# Editing a minibinder against an acyl carrier protein

The target, an acyl carrier protein from Bacteroidia: MKYIENKFSRIFRYMGIFDHEIYSKASFKKDYEFNDFQFACLVFYIEKYFNVNISPEDYIHLDTVENTIEFVHCKLK

The starting binder, 75 residues long: SKEEAKEKIKEVWEKYKKKIREKLAPFLDALEEEGVSLTQPDRSAFKELQKEVEELLKKAREAIAEILEEAAAEQ

This is the structural model for those sequences.
């Protein structure tokens, strides 16, 4: 858990989201106002740092901070 | 069939994802090296990259829509 959360904190900093702005319920689209390009960059960092593959059907799970972290946790099991 | 469409969609997505990753990697790796974030000052190179990636995503969506349309026509 802390391993995954620490890597996400690093990813979010690259995305321009500071630690104090990070909330479990935060929506990337609504709260951080991500466009398609920013979301593509987020997926790039997740795939790179966790060595996972994100398929089209997975994108529905990547709506909030908590759901995205949980998705990665499930992928790494 | 439905299973054939899912397989084609996966192949199309992986093709476009590879192209997108190839365009993103040099830029994002350079940002990591510099210790800067994506919300740093607006740059012409950044805007050009954004346009290229968004066009690839559009092409991927169009190709997937075509596969789904063909699958529906077979029903």
């Amino acid at each position: 858990m802390k391993y995954i959360e620490n890597k996400f904190s690093r990813i979010f900093r690259y995305m321009g989201i500071f630690d104090h702005e990070i909330y479990s319920k935060a929506s990337f689209k609504k709260d951080y106002e991500f466009n398609d390009f920013q979301f593509a960059c987020l997926v790039f960092y997740i795939e790179k740092y966790f060595n996972v593959n994100i398929s089209p059907e997975d994108y529905i799970h990547l709506d909030t901070v908590e759901n995205t972290i949980e998705f990665v946790h499930c992928k790494l099991k | 069939s439905k299973e054939e469409a899912k397989e084609k969609i996966k192949e199309v997505w992986e093709k476009y994802k590879k192209k997108i990753r190839e365009k993103l990697a040099p830029f994002l790796d350079a940002l990591e090296e510099e210790g800067v974030s994506l919300t740093q000052p607006d740059r012409s190179a950044f805007k050009e990259l954004q346009k290229e990636v968004e066009e690839l995503l559009k092409k991927a969506r169009e190709a997937i829509a075509e596969i789904l349309e063909e699958a529906a026509a077979e029903q």

The binder's first helix lies across target F44, Y45 and E47, a loop meets target Y14, and the second helix covers target D36 and F37. All structures and outcomes here are model predictions, and experiments might show different effects on binding.

Each mutant edits the binder and is compared with the parent sequence, the best design so far.

## The loop and the first helix

What happens with S37F and F46M? Binder S37 rests on target Y14, and F46 on target F37. The mutant scores level with the parent sequence, which stays. The new phenylalanine reaches target R13, Y14 and F18, while M46 keeps the old contact, so broader packing brings no net gain.

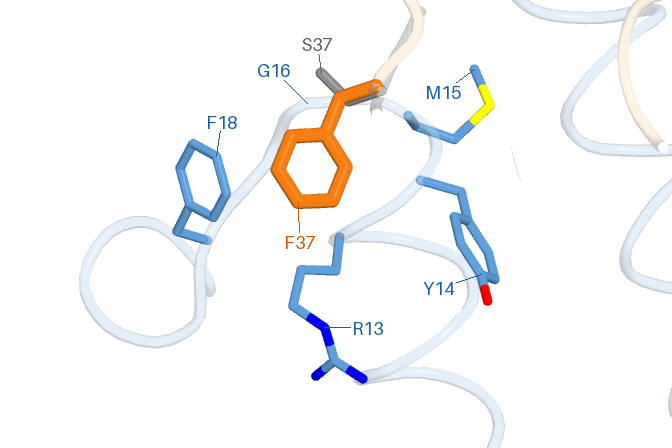
S37F near target R13, Y14 and F18, with the old side chain gray, the new one orange and the target blue. Here and below, any dashes link polar atoms that lie close in one sampled model; the text follows the consensus of the predictions, so the two can differ.

How about W13F with Q50E? W13 packs on target S55, P56 and Y59 and hydrogen-bonds to the I54 backbone; Q50 touches target F37. The calculation has no real preference, so neither edit is kept. F13 preserves the packing without the hydrogen bond, and E50 adds a bond to target N35.

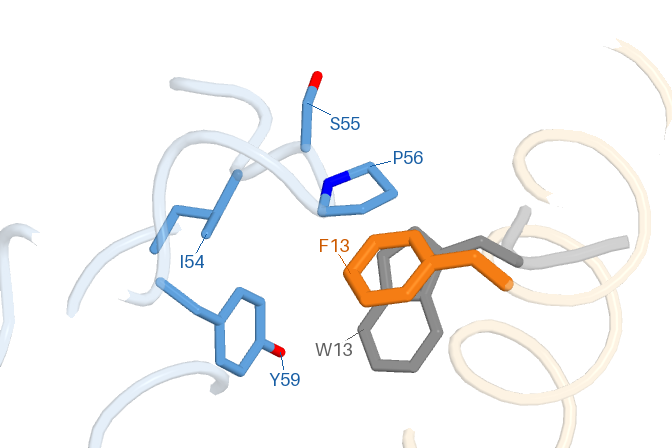
W13F beside target I54, S55, P56 and Y59.

What do K10H and R21F do? K10 has no steady contact, and R21 forms a salt bridge with target E47. The modelled interface improves, and both edits enter the parent sequence. H10 packs on target P56 and hydrogen-bonds to E57, while F21 lies against target V43, F44 and E47. Covering that largely nonpolar patch may outweigh the salt bridge, though either edit could be responsible.

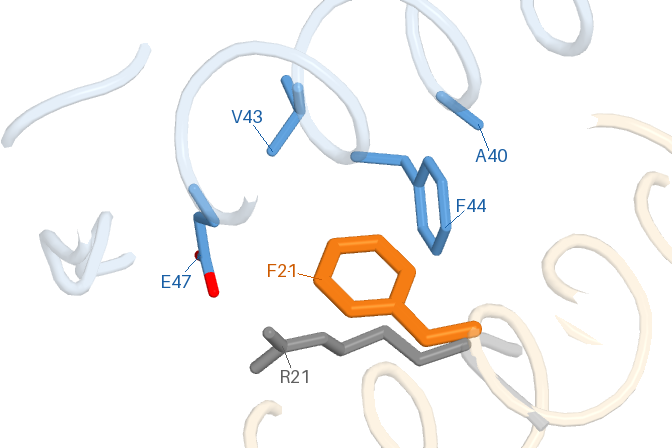
R21F beside target V43, F44 and E47.

And F21L with L57F? F21 covers the patch just described, and L57 touches target D36. This mutant scores below the parent sequence and is dropped. F57 adds target A40, but L21 reaches only F44, and binder E14 loses its bond to target N53. Leucine may be too small for the patch.

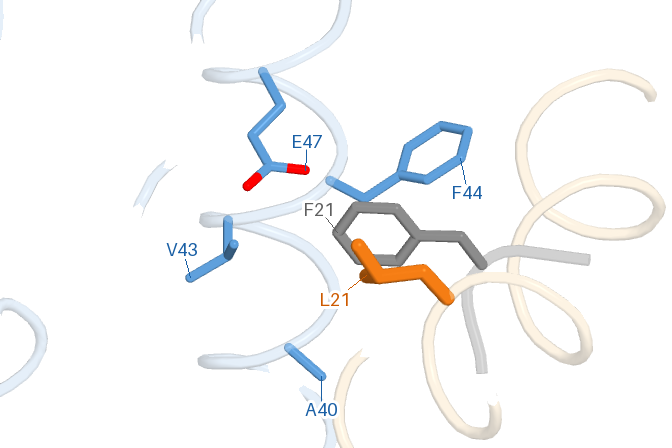
F21L beside target V43, F44 and E47.

## Around target F37 and Y14

Do Q50E and Q75S matter? Q50 sits on target F37, while Q75 has no steady contact. The result is essentially a tie, and the parent sequence stays. E50 again bonds to target N35 without evident benefit, and S75 finds no partner.

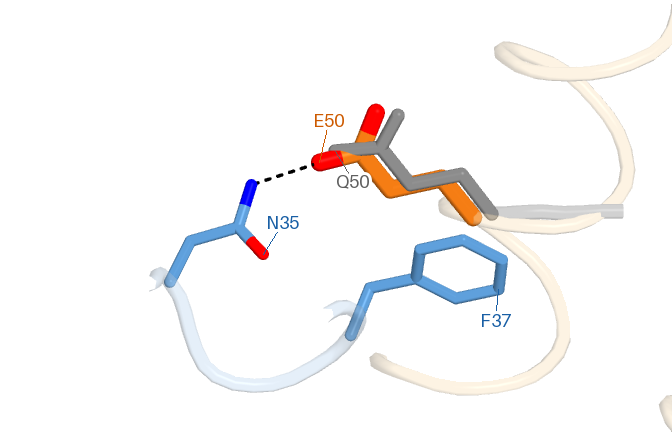
Q50E beside target N35 and F37.

What follows from S37V and L49A? S37 touches target Y14, and L49 packs on target F37. The calculation strongly disfavors the pair, and it is discarded. The binder cannot be placed reliably, so new contacts are unknown. Alanine may leave the target's ring poorly covered, or branched valine may strain the loop.

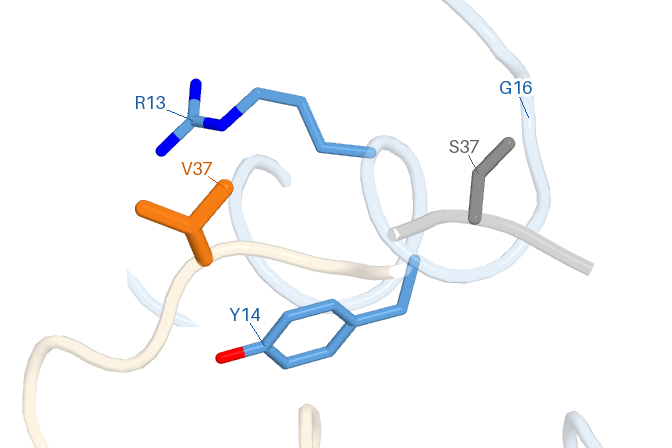
S37V, overlaid on the earlier design's pose, near target R13, Y14 and G16.

How do L28M and L38H fare? L28 packs on target C41, F44 and Y45. L38 touches target M15 and C41, and its backbone hydrogen-bonds to that of Y14. The modelled interface deteriorates, so neither is kept. M28 retains its partners, but H38 has no steady contact and binder S37 leaves target Y14, suggesting that the loop has come loose.

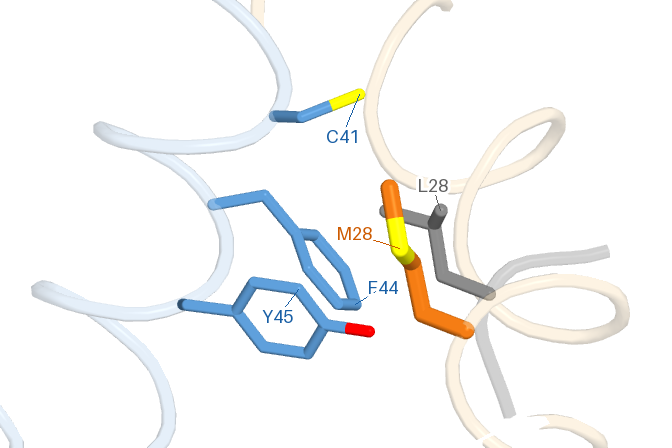
L28M against target C41, F44 and Y45.

What about K17Q, L38A, T39Q and Q50L? K17 forms a salt bridge with target E47 and hydrogen-bonds to N53 and the I54 backbone. L38 holds the loop against the target, T39 grazes target M15 and G16, and Q50 touches target F37. The mutant scores far below the parent sequence and is set aside. No trustworthy arrangement emerges; removing the lysine's charge and the leucine's bulk could weaken separate anchors at once.

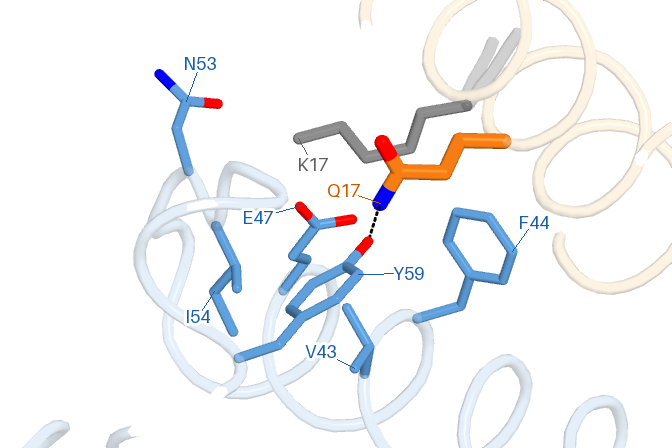
K17Q near target E47, N53 and I54.

## Across the central helix of the site

Where do F21Y, L28I, S37A and L49M lead? F21 and L28 flank target F44, S37 meets target Y14, and L49 meets target F37. The modelled interface deteriorates sharply, and the edits are dropped. Y21 bonds to target E47 but loses V43, I28 loses target C41, A37 only brushes the target, and M49 keeps its contact. Binder L24 also leaves target A40, so small packing losses may add up.

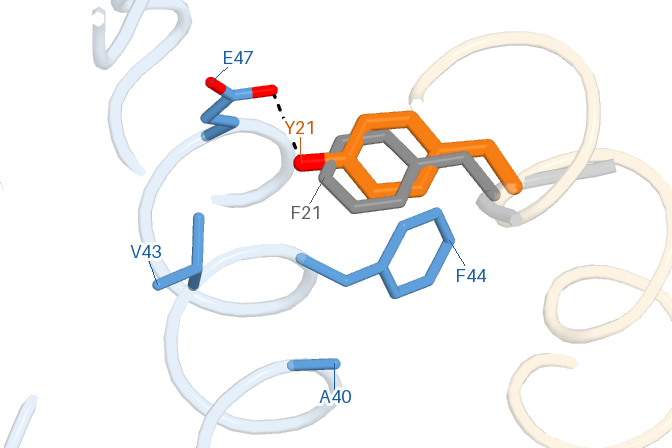
F21Y beside target V43, F44 and E47.

What comes of A25F, E32M, L49E and L57K? A25 packs on target F44, L49 on target F37 and L57 on target D36. E32 touches target Y14 and Y45, pairs with K48 and hydrogen-bonds to Y49. This set is heavily disfavored by the calculation and goes no further. Its placement is too uncertain to read contacts, but crowding at position 25 or a charge against target F37 could be costly.

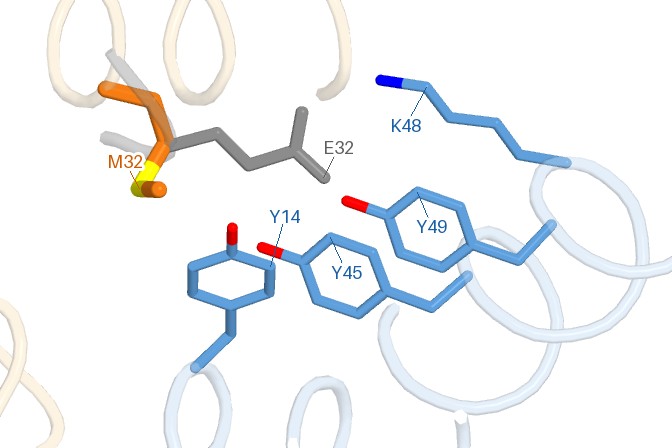
E32M, overlaid on the earlier design's pose, near target Y14, Y45, K48 and Y49.

## The edges of the interface

How does the binder take E7A, W13F, P41V and E54N? E7 and P41 have no steady contacts, E54 skims target F37, and W13 now packs on target P56 and Y59, hydrogen-bonding to the latter. The mutant scores above the parent sequence and replaces it. F13 packs on target S55, P56 and Y59, and binder K6 gains a salt bridge to target E57. A7, V41 and N54 make little or no contact. Since W13F appeared earlier in a tie, the contacts do not single out a cause.

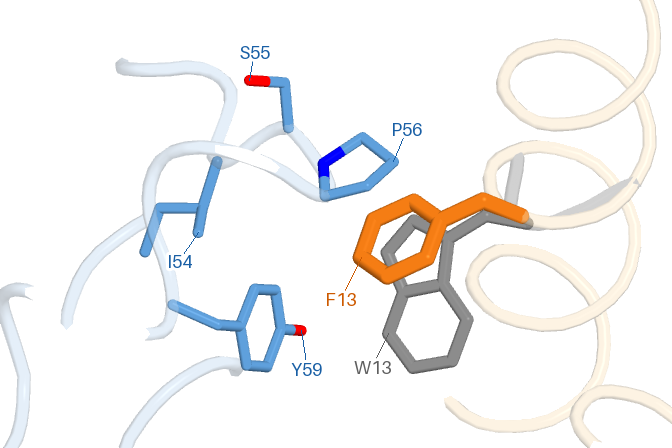
W13F beside target S55, P56 and Y59.

What of K6Q, E32L, L57A and R61Y? K6, E32 and R61 form salt bridges with target E57, K48 and D36, respectively, and L57 also touches D36. The mutant falls far below the parent sequence and is discarded. Q6 loses contact, L32 packs on target Y14, K48 and Y49, A57 stays on D36, and Y61 hydrogen-bonds to it. Giving up these charge pairs together is a plausible cause.

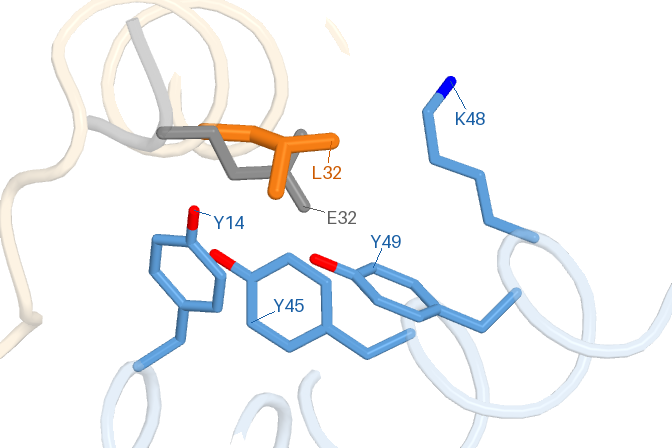
E32L among target Y14, Y45, K48 and Y49.

What changes with E32V and S37G? Both old residues touch target Y14, and E32 also bonds to target K48 and Y49. The calculation sees little difference, leaving the parent sequence in place. V32 packs on target Y14 and Y45, while G37 makes only glancing contact. The salt bridge at 32 therefore seems dispensable in this setting.

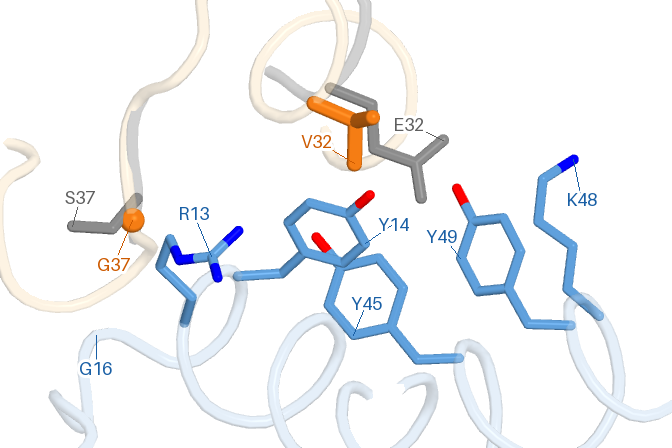
E32V and S37G near target Y14, Y45, K48 and Y49.

How do D29E and L31I compare? D29 pairs with target K48, and L31 has no steady contact. The calculation favors this mutant, which becomes the parent sequence. E29 keeps the salt bridge, I31 packs on target Y14, and the backbone of binder L28 gains a hydrogen bond to target Y45. The end of the helix probably sits more snugly, through either edit or both.

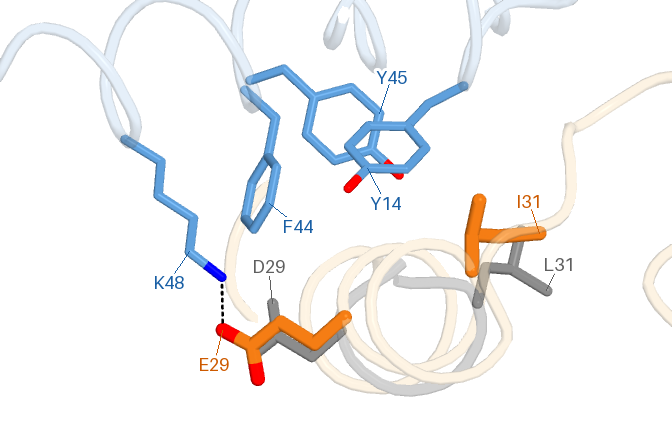
D29E and L31I near target Y14, Y45 and K48.

## Side chains along the helices and loop

What happens with K17A and V53A? K17 links target E47, N53 and I54, while V53 packs on target F37. The modelled interface deteriorates greatly, and the pair is dropped. A53 still touches F37, but A17 has no steady partner, and nearby packing slips. Loss of the lysine's polar network is the likelier explanation.

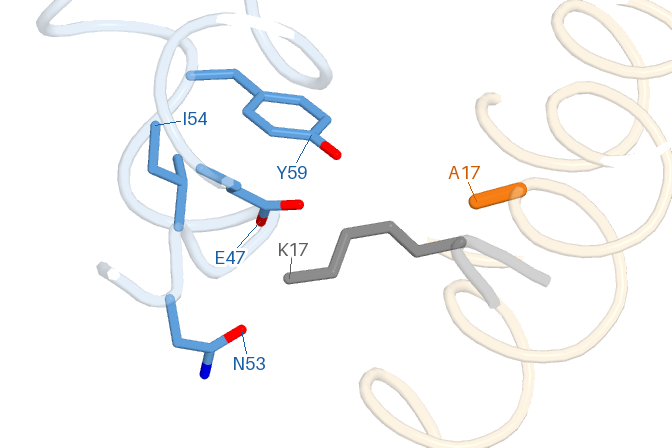
K17A near target E47, N53 and I54.

And A25N, I31P, L38Y and L49V? A25 touches target F44, I31 and L38 meet target Y14, and L49 covers target F37. The mutant scores far below the parent sequence and is not kept. N25 and P31 retain contact, but Y38 loses target C41 and the backbone bond to Y14, V49 loses F37, and binder E29 parts from target K48. Proline may also distort the helix.

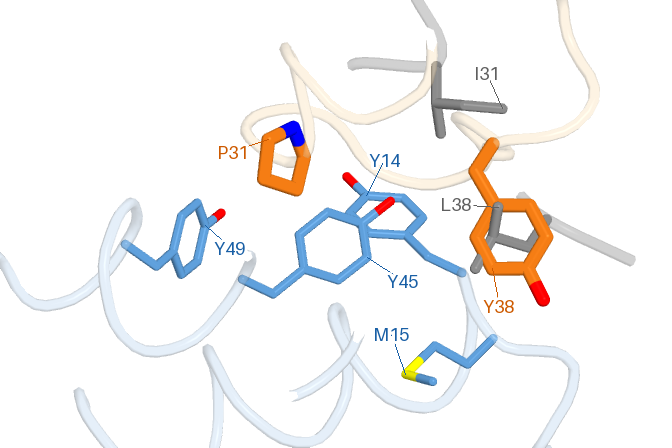
L38Y and I31P near target Y14, M15 and Y45, with the old binder overlaid on the new pose.

## What this target wants

The best design carries E7A, K10H, W13F, R21F, D29E, L31I, P41V and E54N. It scores far above the start, with a confidently predicted interface.

Its sequence: SKEEAKAKIHEVFEKYKKKIFEKLAPFLEAIEEEGVSLTQVDRSAFKELQKEVNELLKKAREAIAEILEEAAAEQ

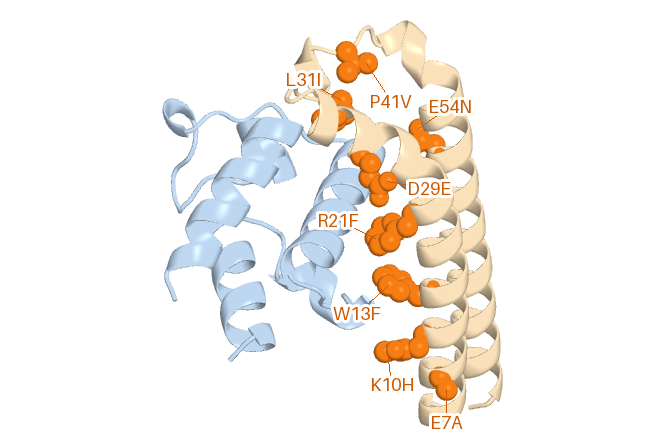
The final complex, with the target pale blue, the binder pale orange and side chains that differ from the start as orange spheres.

The predictions favor a nonpolar core: binder F21, L24, A25 and L28 around target F44, with F27, F46, L49 and V53 around target F37. Near target Y14, they favor isoleucine at binder position 31 and leucine at 38. Around that core, they favor lysine at 17 for target E47, N53 and I54, an acid at 29 for K48, arginine at 61 for D36, and H10 and F13 against target P56.

Binder positions 32, 37 and 50 tolerate some substitutions. Avoid replacing K17, L38 or L49, swapping F21 for leucine or tyrosine, or removing several salt bridges together. Every such mutant is disfavored by the calculation, although each carries other edits too, so the cost of any single change remains an inference.